Point mutations in a minibinder against an Acinetobacter transcriptional regulator

Target, a transcriptional regulator from Acinetobacter (possibly one domain of it): MSNQIHIDEEIMKMSAYVENMKQDSDRGAVLSFAAALEERLKEIIILFLRDSKSASELLNGFNAPLGTFSAKILMAHALGLITDKEFKEIQTLRKIRNRFAHSWENIDFETNDIKAILYTLPVIGLSPEEKSKPKAYFYNWAGLLLARLLWRNNYSKKEKRKEGEFDNLSKVIDNHPHLL

Starting minibinder: SSNPFYDFMLVTSLVQGGYELKERGDKELFDEGVDIFKRYVELREKGKDVSEVVEEAKEALERVKEKLAQ

Modelled complex:
């Protein structure tokens, strides 16, 4: 019930965010999308981890061990919260972002090496005309990935970690108090 | 009028909500949601109007939300 209302609000916010990205340069759009992905990964991880000070310290604050995009990607993947395919997709985005970040050139999605990388990414529901336009291709892929990761919240909540049951010796002692 | 990302997120919400009902043993709205999703994707790929199928998705999602509240 409350999760469905929250999802509706998140869908609206994400849709508005993507529409605003279309007003940016291609460089700006890639940077904005990477930031949105980092927030999605942070939420996916925190919903999965136990509610604890340890979880908060890993993700929040100065020098948090999982405070970087790279660290969140690795942790989400290691925890099984993103698939091997999603991991590769996110690493592909990082390549594109790094290409934009380390170039003084005026490059964009029409740049040959960037375009070639973009066309390796999965898309759905694009017309043939849209597939021929790298910018349209990027936004379709970006929306598809964000949609999947937004819904990943439900998996993280369902599979939230709990304290393990490791102490079989204590159980034996409890069942045989005469041994004390 | 309609925002393509909003429409896509709406239709995926229908499928996800329907899946939760299916896990409870009530799969009717899940099957309907999958059908709506397939028709949405096909229309989008052909560059055709999606307004009618999106309205079906909105109506079906409301029924999903009602059943999940029970």
């Amino acid at each position: 019930m409350s999760n469905q209302i929250h999802i509706d609000e998140e869908i609206m916010k994400m849709s508005a965010y993507v529409e605003n990205m279309k007003q940016d340069s291609d460089r700006g759009a890639v940077l904005s999308f990477a930031a949105a992905l980092e927030e999605r990964l942070k939420e996916i991880i925190i919903l999965f981890l136990r509610d604890s000070k340890s979880a908060s310290e890993l993700l929040n604050g100065f020098n948090a061990p999982l405070g970087t995009f790279s660290a969140k990607i690795l942790m989400a993947h290691a925890l099984g919260l993103i698939t091997d395919k999603e991991f590769k997709e996110i690493q592909t985005l990082r390549k594109i972002r790094n290409r934009f970040a380390h170039s003084w050139e005026n490059i964009d999605f029409e740049t040959n090496d960037i375009k070639a990388i973009l066309y390796t990414l999965p898309v759905i529901g694009l017309s043939p005309e849209e597939k021929s336009k790298p910018k349209a291709y990027f936004y379709n892929w970006a929306g598809l990935l964000l949609a999947r990761l937004l819904w990943r919240n439900n998996y993280s909540k369902k599979e939230k970690r709990k304290e393990g049951e490791f102490d079989n010796l204590s159980k034996v002692i409890d069942n045989h108090p005469h041994l004390l | 009028s309609s925002n393509p990302f909003y429409d896509f997120m709406l239709v995926t919400s229908l499928v996800q909500g329907g899946y939760e009902l299916k896990e409870r043993g009530d799969k009717e709205l899940f099957d309907e949601g999958v059908d709506i999703f397939k028709r949405y994707v096909e229309l989008r790929e052909k560059g055709k109007d999606v307004s009618e199928v999106v309205e079906e998705a909105k109506e079906a999602l409301e029924r999903v939300k009602e059943k999940l509240a029970q």

All structures and binding outcomes here were predicted computationally, and none was measured.

1. R44F was expected to reduce affinity sharply relative to the starting design, the first baseline. Arg44, on the binder's second helix, had rested against target Gly125 and formed a salt bridge with Glu130. The mutant could not be placed reliably on the target, but phenylalanine can neither pair with a carboxylate nor donate a hydrogen bond, which may explain the loss.

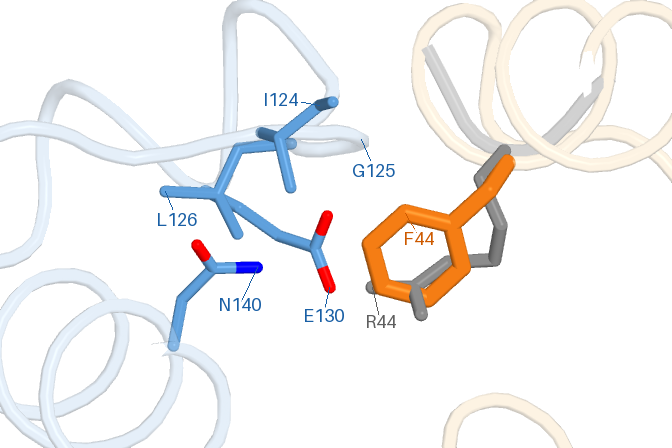
R44F overlaid on the baseline pose, with the old side chain gray, the new one orange and target residues, including Gly125 and Glu130, blue. Throughout, dashed lines are the polar contacts of just the one model drawn; the text goes by what most predictions agree on, which may be fewer bonds.

2. With F37V and E45H, predicted binding was weaker. Both sit on the binder's second helix, where Phe37 had touched target Ile124 and Glu45 had touched Gly125. A short valine might fail to reach that loop, though the modelled pose was uncertain and either mutation could be responsible.

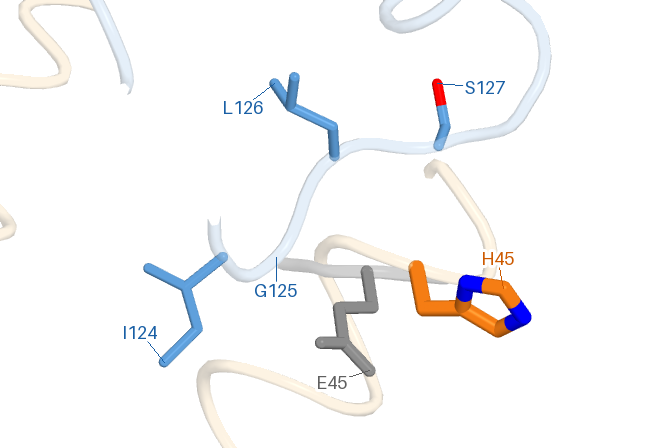
E45H beside target Ile124, Gly125, Leu126 and Ser127.

3. E20D with E45N left predicted binding about the same. Binder Glu20 had hydrogen-bonded to target Asn154, whereas the shorter Asp20 only grazed Trp151. Binder Asn45 merely brushed the Gly125 loop, and other contacts with that loop disappeared. New contacts from binder Ser13, Leu61 and Leu68 to target Trp151 may have compensated. Neither mutation was kept.

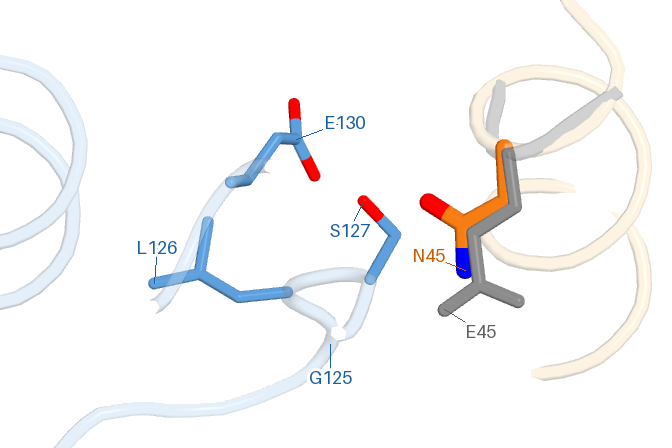
E45N near target Gly125, Ser127 and Glu130, with the old binder overlaid on the new pose.

4. Y6V plus R44M was predicted to impair binding severely. Tyr6, on the binder's first helix, had covered target Ile11, Met12 and Ser15, a patch probably too broad for valine. Methionine at binder position 44 also has no charge to offer target Glu130. No dependable pose emerged, and the two effects could not be separated.

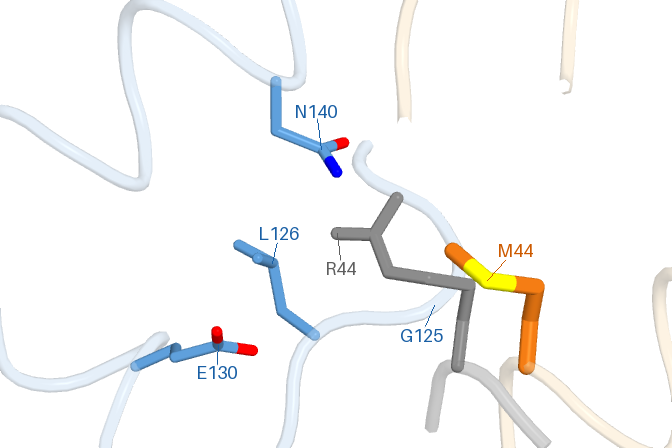
R44M with target Gly125, Leu126, Glu130 and Asn140.

5. Predicted binding was much weaker with M9Q and G47E. Binder Met9 had reached from the first helix to target Met14 and Ala147, while Gly47, in a binder loop, had only skimmed target Ser127. Putting a polar amide in a hydrophobic patch is a plausible cost, but the pose was unreliable and G47E may have contributed.

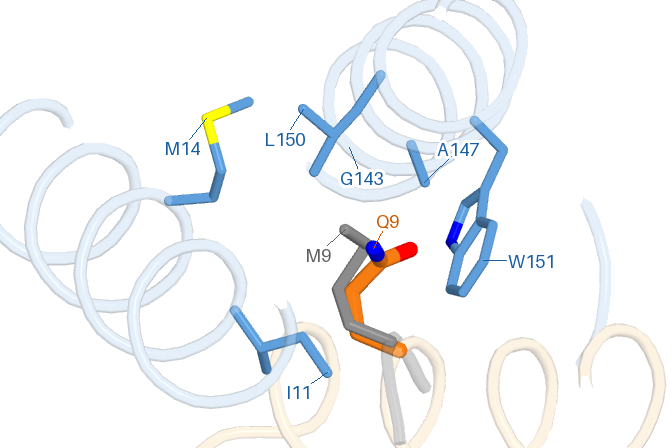
M9Q among target Ile11, Met14, Gly143 and Ala147.

6. S13W and V41D together were expected to reduce affinity greatly. Binder Ser13 had sat against target Trp151, and binder Val41 against target Ile124. Tryptophan could crowd the first site, and aspartate would put a charge beside a hydrophobic side chain at the second. Without a trustworthy pose, both remained conjecture.

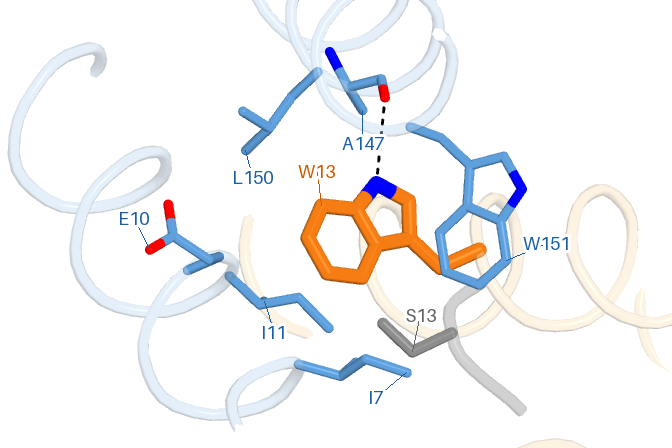
S13W near target Ile7, Ile11 and Trp151.

7. R44N made little difference to predicted binding and was not retained. Binder Asn44 gave up the salt bridge to target Glu130 but hydrogen-bonded to the backbone of Gly125, and binder Asn3, Phe5 and Leu68 gained contacts. Set beside the phenylalanine and methionine mutants, this suggested that position 44 favors a polar group, which need not be charged.

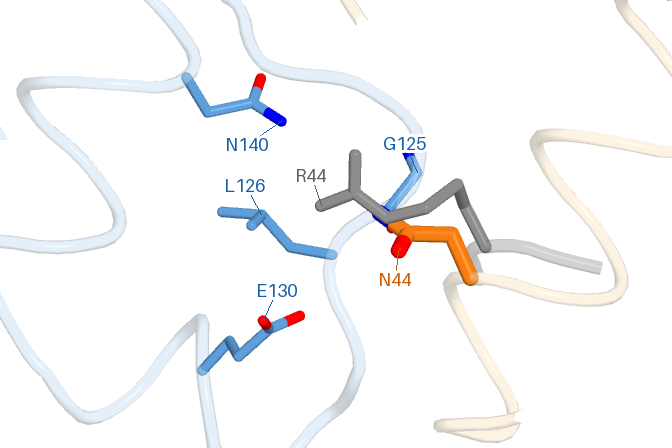
R44N alongside target Gly125, Leu126 and Glu130.

8. F5Y with L61F was expected to enhance affinity greatly, and this mutant became the baseline. Binder Phe5 had contacted target Ser15, Val18 and Gly143; tyrosine kept the first two and added Glu19, Lys22 and Tyr139, a more polar edge that may suit its hydroxyl. On the binder's third helix, Leu61 had made no consistent contact, whereas Phe61 reached the hydrophobic target residues Ile7, Ile11 and Trp151. This mutant alone could not divide the credit.

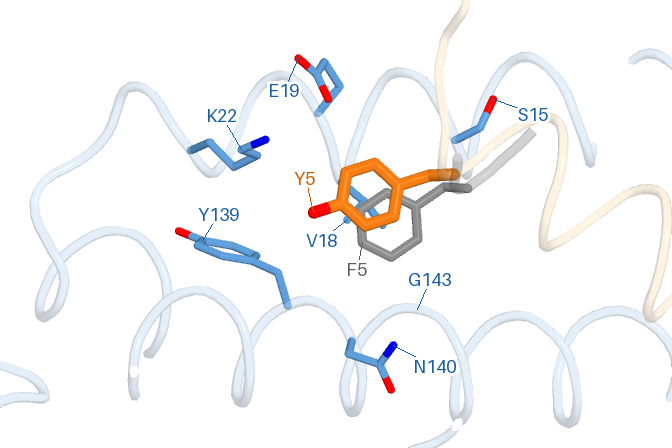
F5Y with target Ser15, Val18, Glu19, Lys22 and Tyr139.

9. Q16I and K65H made predicted binding much weaker than the new baseline's. Binder Gln16 had hydrogen-bonded to the backbone of target Ala147; isoleucine lay against Arg148 and Trp151 without that bond. Binder Lys65 had formed a salt bridge with target Asp8, while histidine only brushed Gln4, Ile5 and His6. The bridge from binder Glu23 to target Lys158 also vanished, so lost polar pairing was a likely cause.

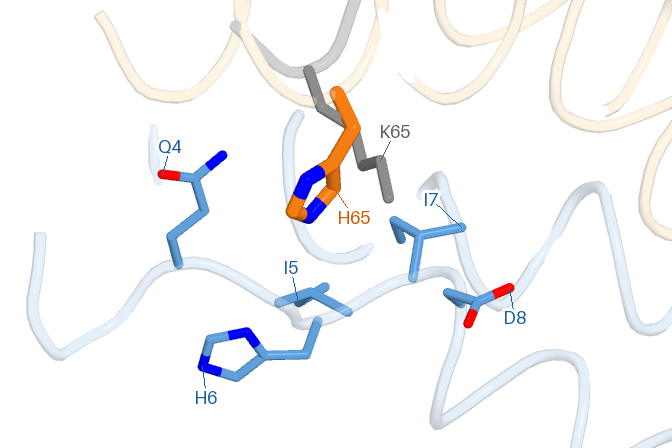
K65H beside the target stretch from Gln4 to Asp8.

10. On its own, F61S was predicted to impair binding severely. Serine made no lasting contact where binder Phe61 had met target Ile7, Ile11 and Trp151, and binder Asn3 lost its hydrogen bond to target Ser15. This single mutation pointed to position 61 as an anchor, presumably because the ring covers hydrophobic surface that a small polar residue leaves bare.

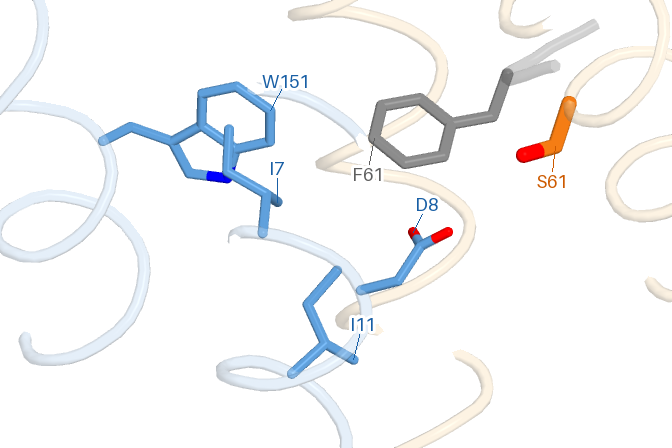
F61S facing target Ile7, Asp8, Ile11 and Trp151.

11. F61I gave weaker predicted binding, though the drop was smaller than with serine. Binder Ile61 still touched target Ile7 but missed Ile11 and Trp151. Hydrophobicity alone therefore seemed insufficient: like the original leucine, isoleucine apparently lacked the reach and flat face needed to span the patch.

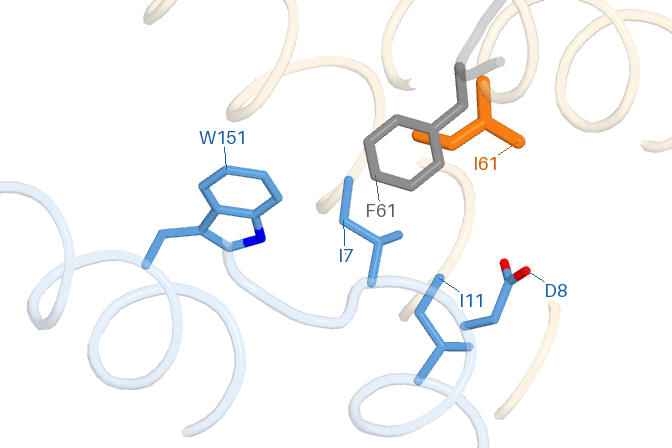
F61I opposite target Ile7, Ile11 and Trp151.

12. F8M combined with E20F was predicted to improve binding, and both mutations were carried forward. Binder Met8 touched target Ile124, Gly143 and Leu144, just as phenylalanine had. Binder Phe20 gave up glutamate's hydrogen bond to target Asn154 and lay against that residue and Trp151. Elsewhere, binder Met9 gained contact with target Gly143 and Ala147, and binder Arg44 hydrogen-bonded to the Gly125 backbone. Aromatic packing at position 20 may have helped, but neither mutation was tested alone.

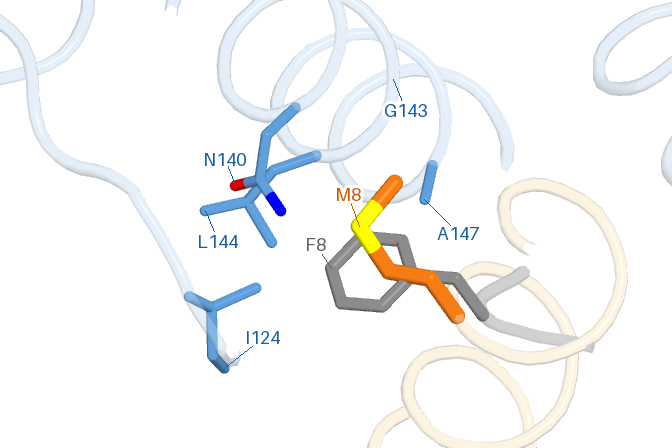
F8M among target Ile124, Gly143 and Leu144.

13. Predicted binding was stronger with T12V, which joined the baseline. Both residues met target Ala147 from the binder's first helix. Valine replaces threonine's hydroxyl with a methyl at nearly the same size, probably a better match for alanine's nonpolar surface. Binder Phe20 also reached target Tyr155, although binder Gln16 lost its hydrogen bond to the Ala147 backbone.

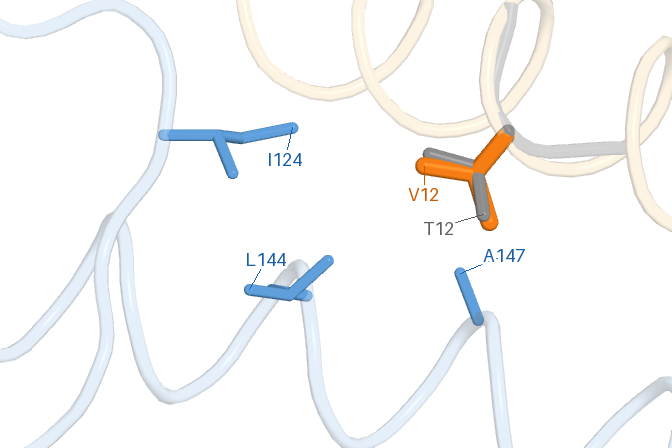
T12V next to target Ile124, Leu144 and Ala147.

14. The S13N and F20I pair was expected to reduce affinity sharply. Binder Asn13 kept serine's hydrogen bond to target Trp151 and added contact with Ile11. Binder Ile20 held only target Trp151, losing Asn154 and Tyr155, and binder Met8 slipped off target Ile124. The smaller footprint at position 20 could account for this, though crowding at 13 was not ruled out.

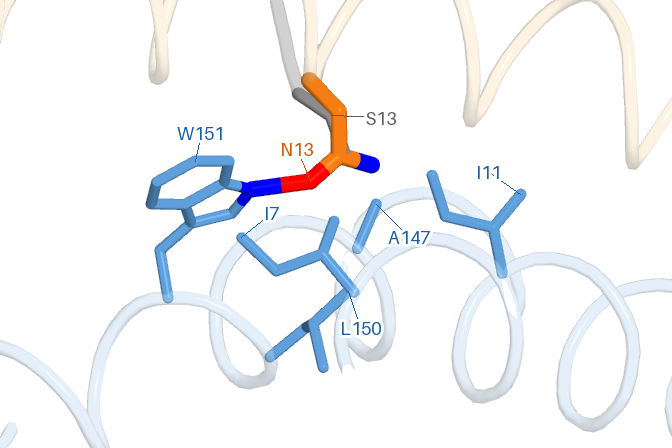
S13N with target Ile11, Ala147 and Trp151.

15. For M9E with A69L, predicted binding was far weaker. Binder Met9 had nestled among target Met14, Ser15, Gly143 and Ala147, but glutamate touched only Gly143, and neighboring binder Met8 lost contacts too. Binder Leu69 met target Gln4 just as alanine had. The likelier cause was thus a charge in a largely nonpolar site, echoing the mutant with Gln9.

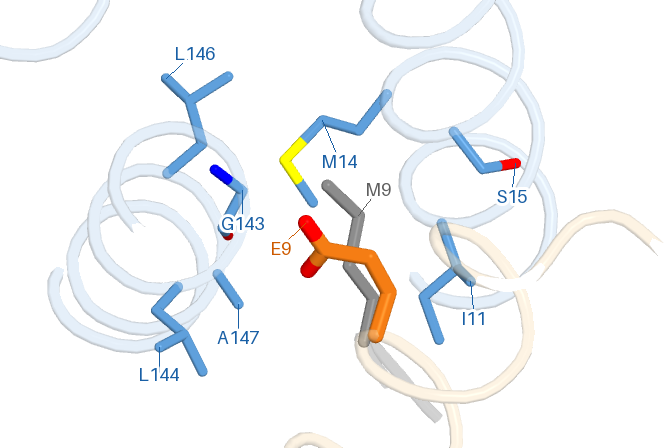
M9E near target Met14, Ser15, Gly143 and Ala147.

16. M9F plus Q16E was predicted to impair binding. Binder Phe9 retained methionine's partners and added target Val18 and Leu146, while binder Glu16 stayed against target Trp151, as glutamine had. However, binder Tyr6 lost target Ser15, and binder Glu23 lost its salt bridge to Lys158, suggesting that the interface had shifted.

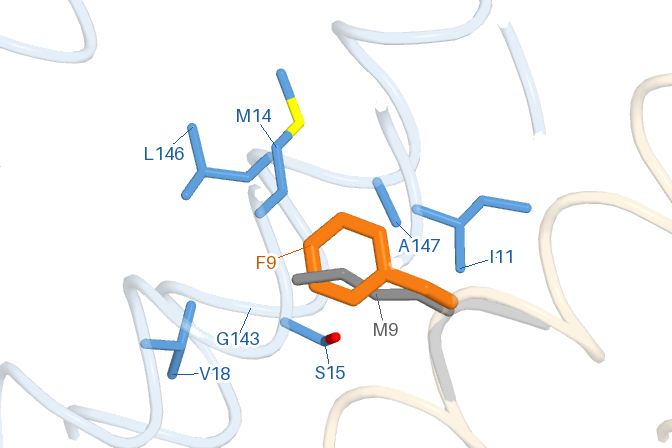
M9F with target Met14, Val18, Leu146 and Ala147.

17. M9F alone was expected to reduce affinity, so the previous loss did not require Q16E. The ring touched more of the target than methionine, adding Ile11, Val18 and Leu146, yet binder Tyr6 and Met8 lost target Ser15 and Ile124, respectively. A rigid ring may displace its neighbors where flexible methionine can adapt.

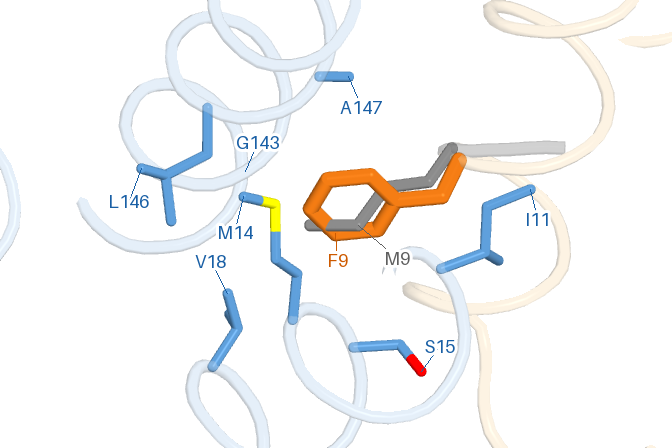
M9F among target Ile11, Met14, Val18 and Leu146.

18. With M9F and Q16P, predicted binding was much weaker. Binder Phe9 made the same contacts as in the single mutant, and Pro16 still touched target Trp151, but binder Met8 lost target Ile124 and Leu144. The extra penalty probably arose because proline, lacking a backbone amide hydrogen, disturbs the first helix, which carries much of the interface.

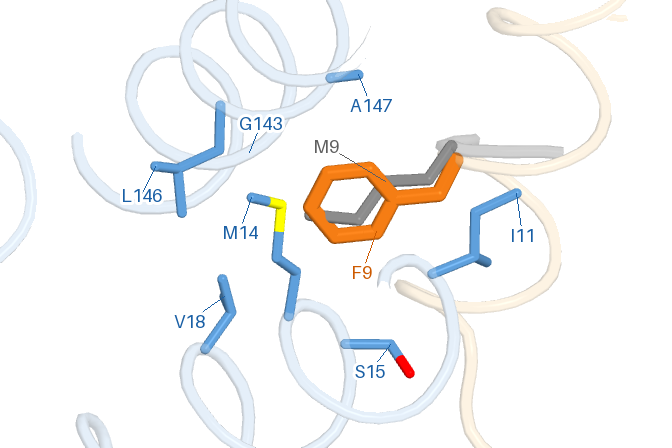
M9F beside target Met14, Ser15, Gly143 and Leu146.

The best design overall was mutant 13, carrying F5Y, F8M, T12V, E20F and L61F, with a confidently modelled interface and much stronger predicted binding than the start.

Final sequence: SSNPYYDMMLVVSLVQGGYFLKERGDKELFDEGVDIFKRYVELREKGKDVSEVVEEAKEAFERVKEKLAQ

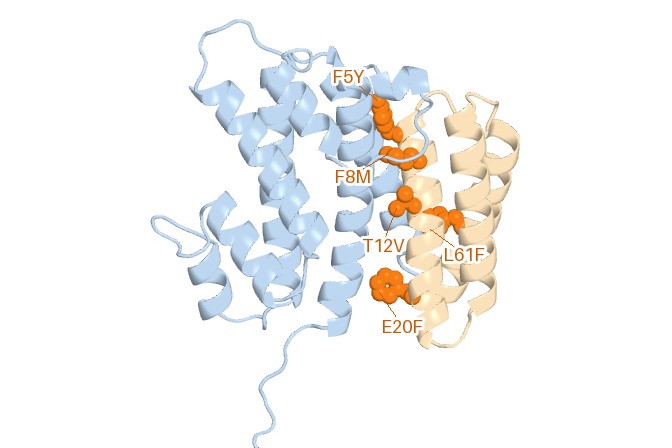
The whole final complex, with the target pale blue, the binder pale orange and side chains that differ from the start as orange spheres.

Overall, the predictions favored a largely hydrophobic binder face against the target's helices. The clearest preferences were phenylalanine at 61 to span target Ile7, Ile11 and Trp151, flexible methionine at 9, and small, nonpolar valine at 12 against target Ala147. Binder Tyr5, Met8 and Phe20 were also favored, though only in combinations, and Tyr6 covered the target's Ile11 and Met12.

Around that core, the models favored a polar residue at binder position 44, either arginine or asparagine, facing the target's Gly125 loop. Paired mutations gave less direct support for keeping binder Ser13 and Gln16 beside target Trp151, and binder Lys65 opposite target Asp8. The predictions argued against smaller side chains at 61, hydrophobic ones at 44 and phenylalanine at 9, despite its extra contacts, and probably also against polar or charged residues at 9 and proline within the first helix.